Designing a minibinder against DinB

The target was the damage-inducible protein DinB from Alicyclobacillus.

Target sequence: MVKEVADQLALLTMIHATIDKMVEGLSDEEWTKKSGEGYNSVAAVIDHVLLVEEKFLSVYTGTISDVNTQTPFQSAPADLADIRSRWEASLGKAESTLSGLTESDLDAPAIKLGVGELNKRQLLAYMIAHTAHHRGQIPIIKKLNQGVK

Starting binder sequence: GREELIEEAMALARRLGLEGEFYEEVKRLFEEFSGVSLETLRQVFRIFVDEIEAAVARGESPREAYFRV

The two are predicted to dock like this:
């Protein structure tokens, strides 16, 4: 595994571990609670993260997923058992998908997002930053659910 | 440098009314992504900014856009 990929997987692993600590001990009710003002539940945020990671990892396998990553926010997240199972498997899927990439693979075109064309290096960094972005929302949701502003 | 990107992100956060939430996220990301080149970090932030601004242009509030991207 090339160093750049290993460093990015280590960062993703640390971000997932932080999320694990943030959700540790939450009841099923706390996972699924939606506070007023249109905030998403913890379950919806984590399901969304899983769908985005699935979609972006599919670019590296060559079979680009067309999953709707907004479904957890627009209708409902998946069941908690499904979310927990997929969350536990997610790091292994990322490692399996990314471990064989070379430095030249990272320079290759990946996908056009609405903002521009990305190479695989940029998509990998964006995927991990996106997971970290939603990690930062979990403490906000937890405080709102407890009635703290 | 990195400080300039942080200031650009903070200016966007103030313009959109997201100051408290966005500041702590940006600071943490720069610390955690210290091994990532500045060029790559610029692209990552450009994508986030552009997606938030596009959602606002379509009629979402800044807070909705921030939480959905």
């Amino acid at each position: 595994m090339v160093k750049e990929v290993a460093d990015q997987l280590a960062l993703l692993t640390m971000i997932h571990a932080t999320i694990d600590k943030m959700v540790e001990g939450l009841s099923d009710e706390e996972w699924t609670k939606k506070s007023g003002e249109g905030y998403n539940s913890v379950a919806a945020v984590i399901d969304h993260v899983l769908l985005v990671e699935e979609k972006f990892l599919s670019v590296y396998t060559g079979t680009i997923s067309d999953v709707n990553t907004q479904t957890p926010f627009q209708s409902a997240p998946a069941d908690l058992a499904d979310i927990r199972s997929r969350w536990e498997a997610s790091l292994g899927k990322a490692e399996s998908t990314l471990s064989g990439l070379t430095e030249s693979d990272l320079d290759a075109p990946a996908i056009k997002l609405g903002v521009g064309e990305l190479n695989k290096r940029q998509l990998l960094a964006y995927m991990i930053a996106h997971t970290a972005h939603h990690r930062g929302q979990i403490p906000i949701i937890k405080k709102l659910n407890q009635g703290v502003k | 440098g990195r400080e300039e990107l942080i200031e650009e992100a903070m200016a966007l956060a103030r313009r959109l009314g997201l100051e408290g939430e966005f500041y702590e996220e940006v600071k943490r990301l720069f610390e955690e992504f210290s091994g990532v080149s500045l060029e790559t970090l610029r692209q990552v932030f450009r994508i986030f900014v552009d997606e938030i601004e596009a959602a606002v242009a379509r009629g979402e509030s800044p807070r909705e856009a921030y939480f959905r991207v």

All structures here were modeled, and every statement about binding is a prediction drawn from those models, not a measurement.

The first candidate made three replacements in the binder: E21I, E51I and V69L. E21 had rested against target I140, E51 had grazed target Y126, and the V69 backbone had hydrogen-bonded to target H130. Together they were predicted to diminish binding sharply. No reliable pose emerged, so the responsible replacement could not be identified.

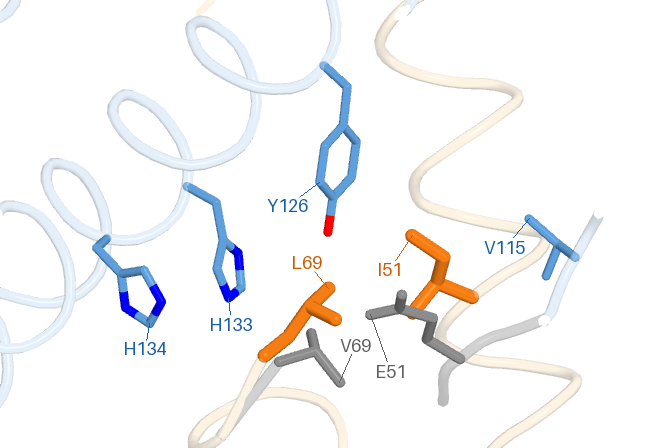
V69L and E51I near target V115, Y126, H133 and H134, with old side chains gray, new ones orange and target residues blue. In every panel, a dashed line is a polar contact in that particular model; the discussion ignores those that don't recur across predictions.

Next came E25F, R28L and D50P. E25 had hydrogen-bonded to target H133, R28 had sat near the like-charged target R135, and D50 had brushed target V115. Predicted binding diminished greatly, and the binder found no convincing position. Proline in its third helix may have broken backbone hydrogen bonding, outweighing any relief of charge repulsion.

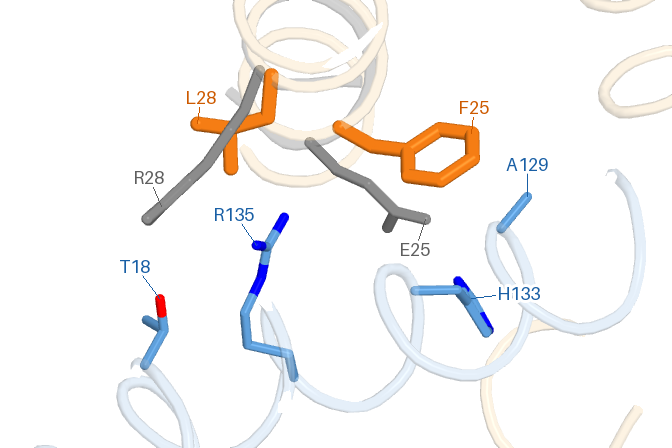
E25F and R28L, overlaid on the parent pose, with target T18, A129, H133 and R135.

The third candidate paired E21L with R28K, changing the second-helix residues beside target I140 and R135. The pair was predicted to diminish binding severely. It yielded no dependable pose. Since lysine preserved the positive charge, the greasy side chain at position 21 seemed the likelier cause.

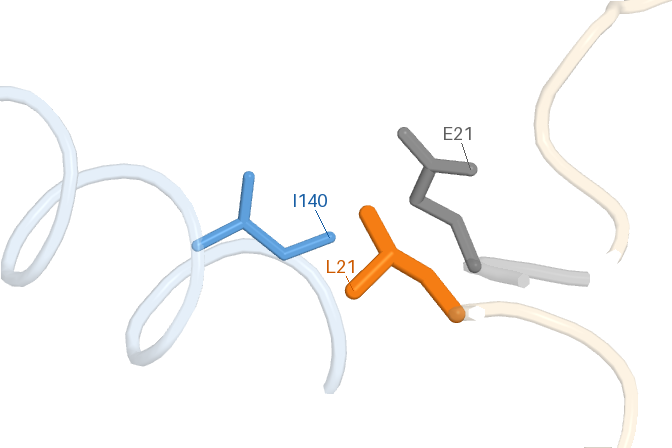
E21L, overlaid on the parent pose, beside target I140.

E25S, V44Y and Y66H followed. Binder E25 and Y66 had both touched target H133, while V44 had nestled against target A125 and Y126. This set diminished predicted binding by a wide margin. The complex could not be modeled with confidence, perhaps because tyrosine was too large for the space valine had occupied.

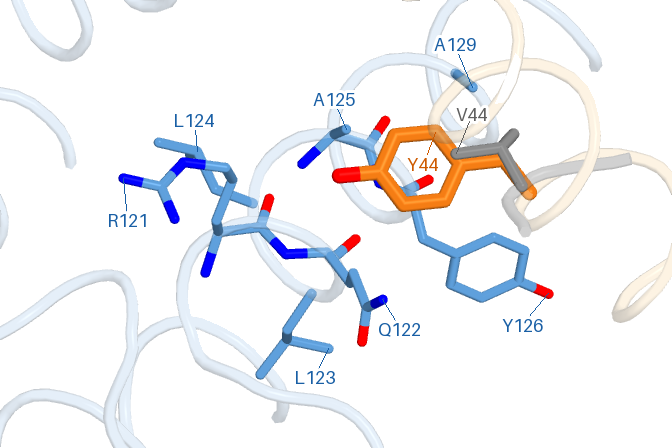
V44Y, overlaid on the parent pose, near target Q122, A125, Y126 and A129.

The fifth candidate combined Y23E and E51Q. Y23 had made no lasting contact with the target, and E51 had only skimmed target Y126. These replacements were predicted to boost binding, and the candidate became the parent sequence, the basis for further changes. Neither new side chain added contacts, but the binder's V69 backbone gained a hydrogen bond to target H48, while R68 lost one to target Q70. The contacts did not clearly explain the gain.

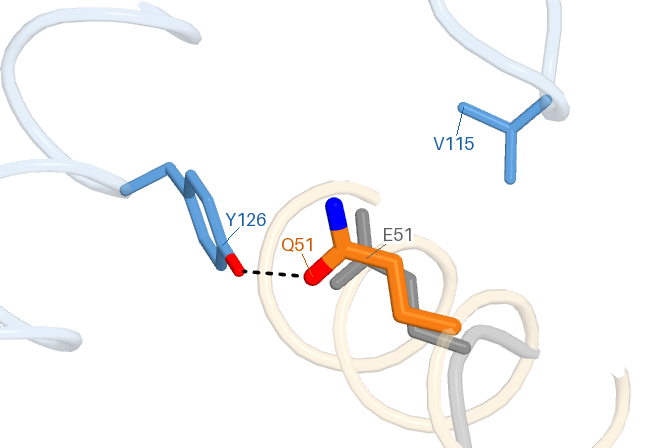
E51Q beside target V115 and Y126.

Then came F33Y, F48G and Q51E. F33 had lain against target L11, A125, I128 and A129, F48 had covered target Y126, A129, H130 and H133, and Q51 had grazed target Y126. Binding was predicted to diminish drastically, with no trustworthy pose. Glycine probably removed substantial packing and loosened the helix, and tyrosine's hydroxyl may have suited its nonpolar surroundings poorly.

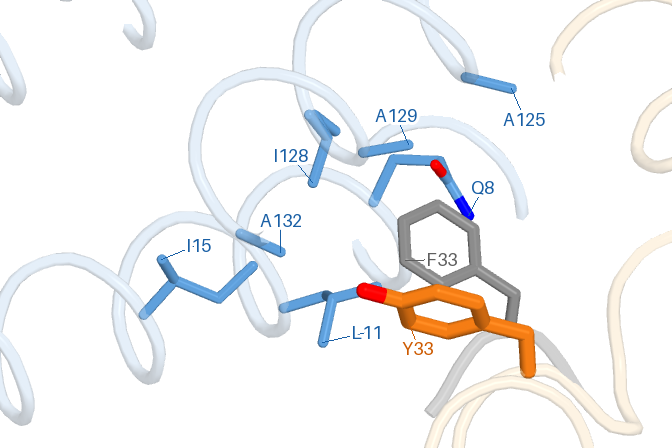
F33Y, overlaid on the parent pose, among target L11, A125, I128 and A129.

The seventh candidate carried E21V, E24S and Q43E. E21 had touched target I140 and Q43 target Q122, while E24 had lacked a steady partner. The combination was predicted to diminish binding strongly. The binder shifted, bringing V21 against target I140, K143, L144, V148 and K149 and S24 just within reach of K143. However, E43 disengaged and F33 left target L11 and A125, suggesting that the new packing came at a greater cost elsewhere.

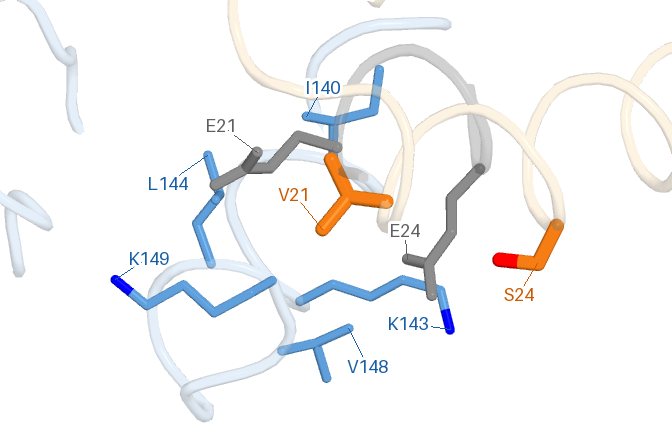
E21V and E24S near target I140, K143 and L144, with the old binder overlaid on the new pose.

R63A and Y66F altered the binder's fourth helix, where R63 had hydrogen-bonded to target Y39 and Y66 had leaned on target H133. They greatly diminished predicted binding. F66 kept both its packing and its backbone hydrogen bond with H133, whereas A63 no longer reached the target, so losing arginine was the more apparent explanation.

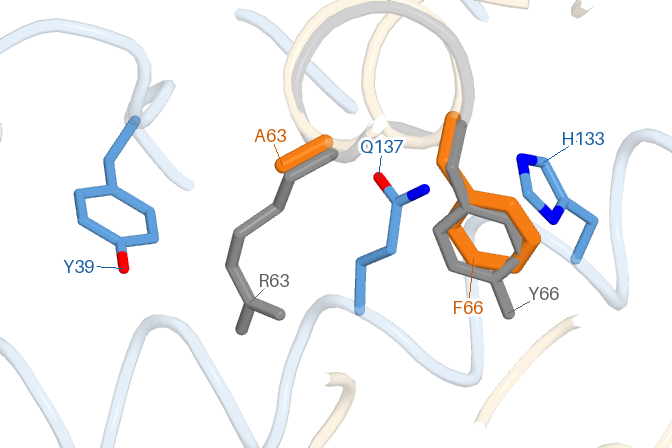
Y66F and R63A with target Y39, H133 and Q137.

The ninth candidate introduced I47P, F48M and V69I. I47 had contacted target L113, L118 and Y126, F48 had occupied the patch around target A129, and the V69 backbone had bonded to target H48 and H130. These changes were predicted to diminish binding steeply. No credible pose remained, plausibly because proline disrupted the third helix.

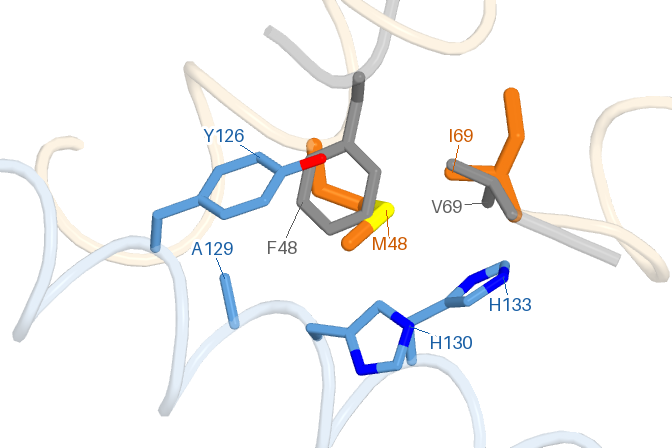
V69I and F48M with target Y126, A129, H130 and H133.

E32D, F48M and Q51E were tried next. E32 had touched target L11 and formed a salt bridge with target R135, F48 had spanned target Y126, A129, H130 and H133, and Q51 had scarcely met Y126. This trio was predicted to boost binding and was carried forward as the parent sequence. In a shifted pose, D32 kept the salt bridge and met target T18, and M48 retained all but Y126 of the ring's partners. E51 packed against target V115 and hydrogen-bonded to Y126. A shorter acid and a flexible methionine may have let the binder settle differently. F48M and Q51E had each appeared in an unfavorable candidate, a reminder that a group's outcome need not apply to every member.

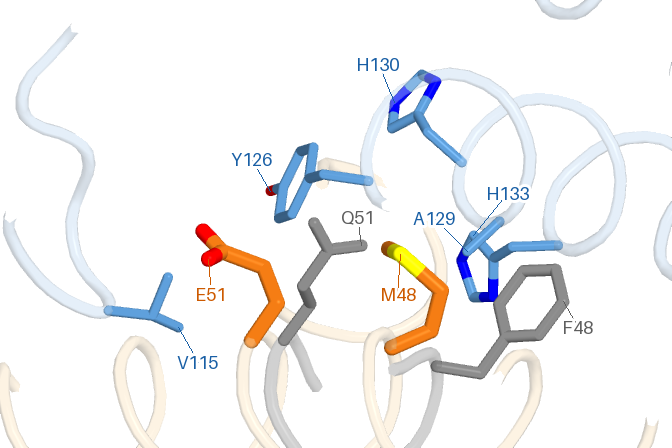
F48M and Q51E near target V115, Y126, H130 and H133, with the old binder overlaid on the new pose.

The eleventh candidate contained E25Y, F33Y and I52H. In the parent sequence, E25 had touched target P139 and paired with target K143, F33 had rested on target M14, I15 and R135, and I52 had brushed target H133. Predicted binding diminished sharply, and the binder's placement became uncertain. Removing a salt bridge and adding a hydroxyl to the ring at position 33 were both plausible causes.

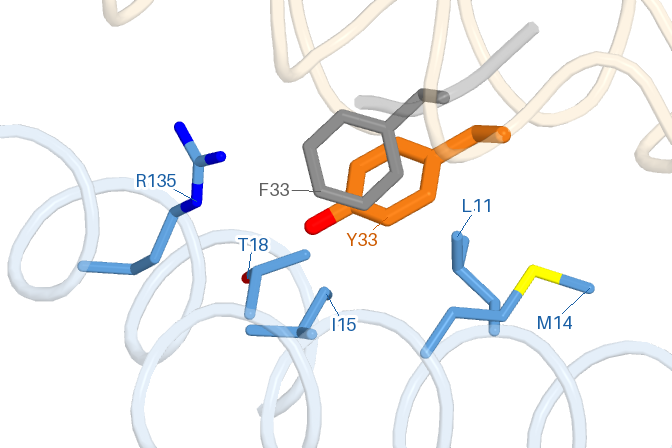
F33Y among target L11, M14, I15, T18 and R135.

Another candidate brought F22L, F33V and R68Q. F22 had contacted target I140, F33 had covered target M14, I15 and R135, and the R68 backbone had bonded to target Q70. It was predicted to diminish binding heavily. Q68 preserved the backbone bond, L22 lost contact, and V33 reached only target L11 and M14. Valine was probably too small to stand in for the ring, although binder E25 also lost its salt bridge to target K143.

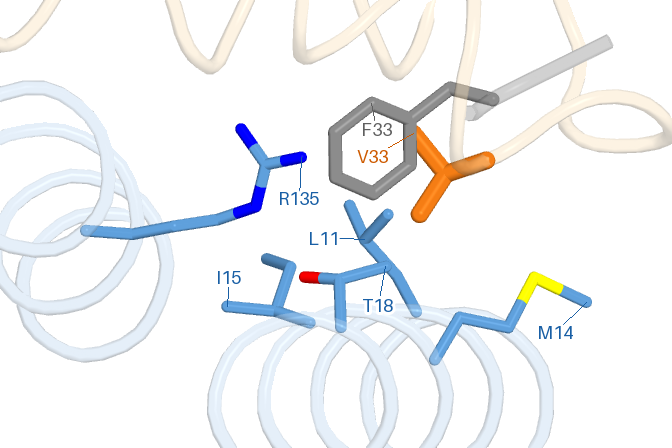
F33V among target L11, M14, I15, T18 and R135.

The thirteenth candidate combined A9M, F22L and R58K. A9 had made no steady target contact, F22 had lain against target I140, and R58 had grazed target G114. The models predicted a boost in binding, and all three replacements entered the parent sequence. M9 and L22 had no persistent target partners, and K58 stayed marginal. Elsewhere, binder E24 gained packing against target P139 and I140, and R28 against P139. The benefit may therefore have been indirect, through an adjustment of the second helix.

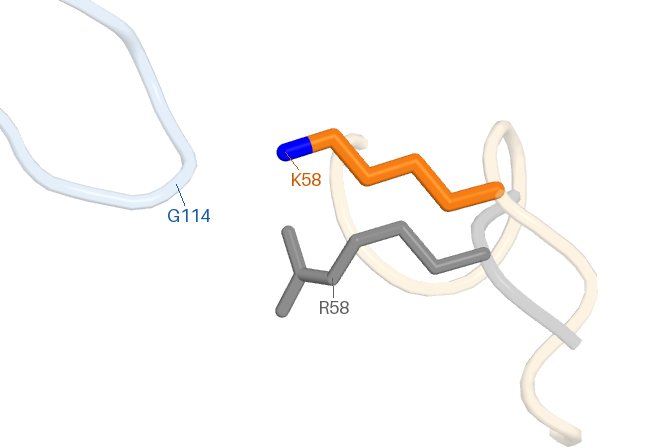
R58K beside target G114.

D32N and D50R then replaced two acids. D32 had touched target T18 and formed the salt bridge with target R135, while D50 had skimmed target V115. The pair was predicted to diminish binding severely, leaving no reliable pose. Asparagine resembles aspartate but lacks its charge, which pointed to the salt bridge, though the charge reversal at position 50 could also have contributed.

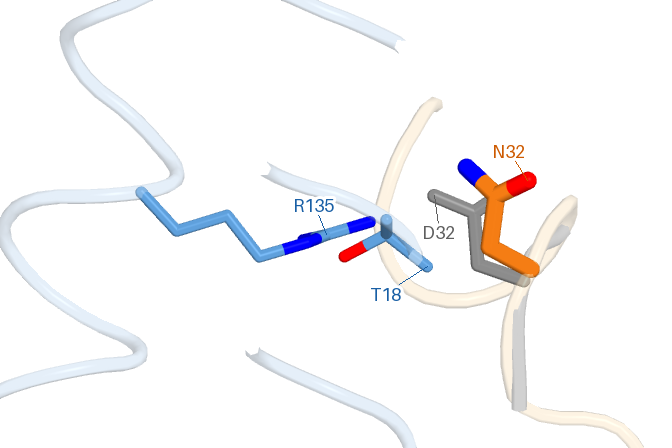
D32N, overlaid on the parent pose, with target T18 and R135.

The fifteenth candidate carried E51R and F67H. E51 had hydrogen-bonded to target Y126 and to the backbone of target G114 and V115, and F67 had rested on target G38 and Y39. Binding was predicted to diminish. H67 kept those neighbors and added a hydrogen bond to the G38 backbone, but R51 retained only packing against Y126. Arginine's side chain cannot accept hydrogen bonds as glutamate's does, and that loss apparently went uncompensated.

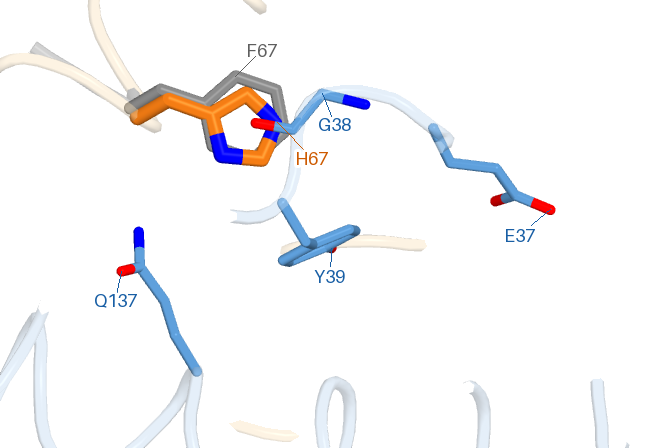
F67H near target E37, G38, Y39 and Q137.

E21D and K58E came next. E21 had lightly touched target Y39 and I140, as K58 had target G114. Predicted binding was essentially unchanged, and the parent sequence was retained. D21 formed a hydrogen bond with Y39, while E58 lost contact. These peripheral interactions probably counted for little, or else canceled out.

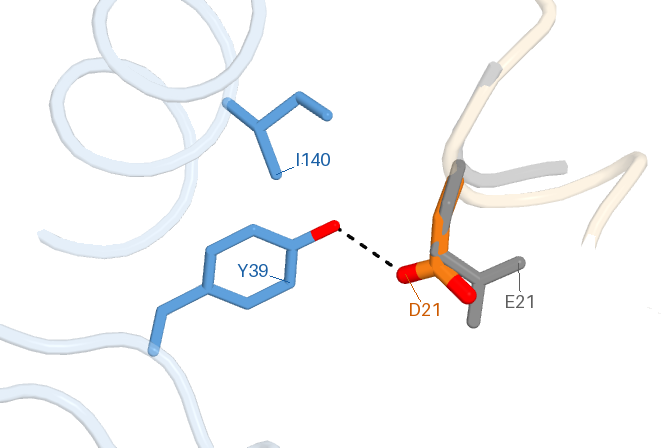
E21D beside target Y39 and I140.

The seventeenth candidate introduced M48Q, E51L and F67Y. M48 had contacted target Y126, A129, H130 and H133, E51 had bonded to target G114, V115 and Y126, and F67 had touched target G38 and Y39. The set was predicted to leave binding about level and was not carried forward. Q48 hydrogen-bonded to target H133, L51 packed against target Y126 and H130, and Y67 met target Y39 and Q137. Binder D50 also gained a hydrogen bond to Y126, so new interactions seemingly offset those lost.

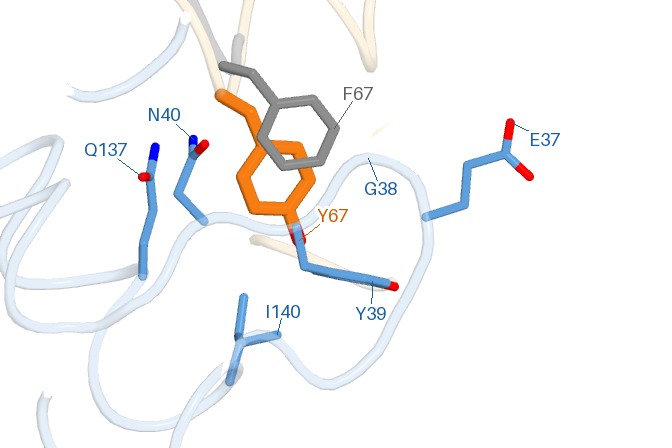
F67Y near target G38, Y39, Q137 and I140.

E51Q, K58M and Y66W made up the eighteenth candidate. E51 had held target G114, V115 and Y126, K58 had brushed G114, and Y66 had hydrogen-bonded to target Y39 while lying against target H133 and Q137. The replacements were predicted to diminish binding greatly. W66 kept its backbone bonds and reached target I140 but lost Y39. Q51 packed against target Y126 and H130 without hydrogen bonds, M58 made no steady contact, and binder E24 lost its salt bridge to target K143. Because Q51 had been acceptable in the earlier pose, the combined loss of polar contacts seemed a better explanation than glutamine alone.

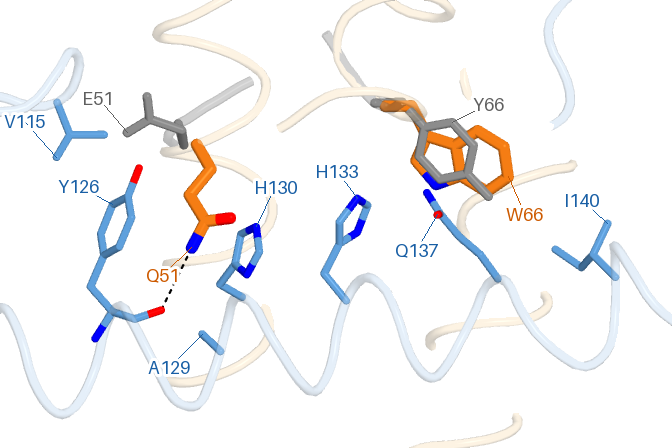
Y66W and E51Q with target V115, Y126, H130, H133, Q137 and I140.

The best design overall was the thirteenth candidate, which differed from the start by A9M, F22L, Y23E, E32D, F48M and R58K, with position 51 restored to glutamate. Together these replacements were predicted to boost binding greatly over the starting design, and the interface was modeled with confidence.

Final binder sequence: GREELIEEMMALARRLGLEGELEEEVKRLFEDFSGVSLETLRQVFRIMVDEIEAAVAKGESPREAYFRV

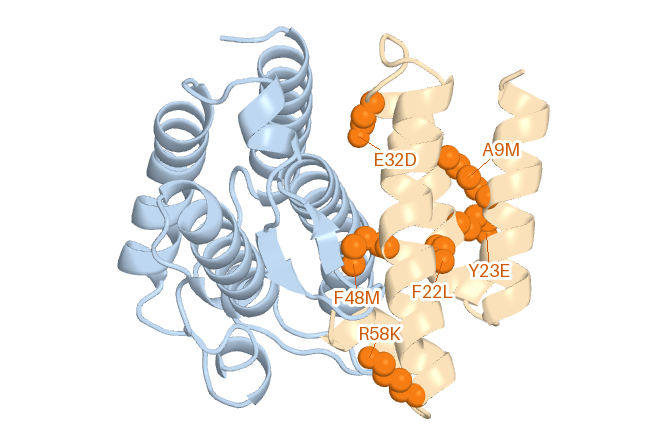
The final complex, with the target pale blue, the binder pale orange and side chains that differ from the start shown as orange spheres.

Since replacements always came in groups, the preferences at single positions remained inferences. The predictions favored a binder with nonpolar packing in two places: phenylalanine at 33 against target M14, I15 and T18, and isoleucine at 47 with methionine at 48 along the target helix bearing Y126, A129 and H133. Around these they favored acids, with D32 facing target R135, E24 facing target K143, and E51 bonding to target Y126 and the G114 and V115 backbone. Glutamine at 48 and leucine at 51 were tolerated in a candidate that formed compensating contacts. Near the binder's C terminus, the models favored arginine at 63, tyrosine at 66 and an aromatic ring at 67 against the target loop from E37 to Y39, with the backbone of binder residues 68 and 69 bonding to target Q70, H48 and H130.

The predictions disfavored candidates with proline or glycine in the third helix, a bulky ring at 44, a hydrophobic residue at 21, a neutral amide at 32, arginine at 51, or any of the replacements tried for E25, F33 and Y66.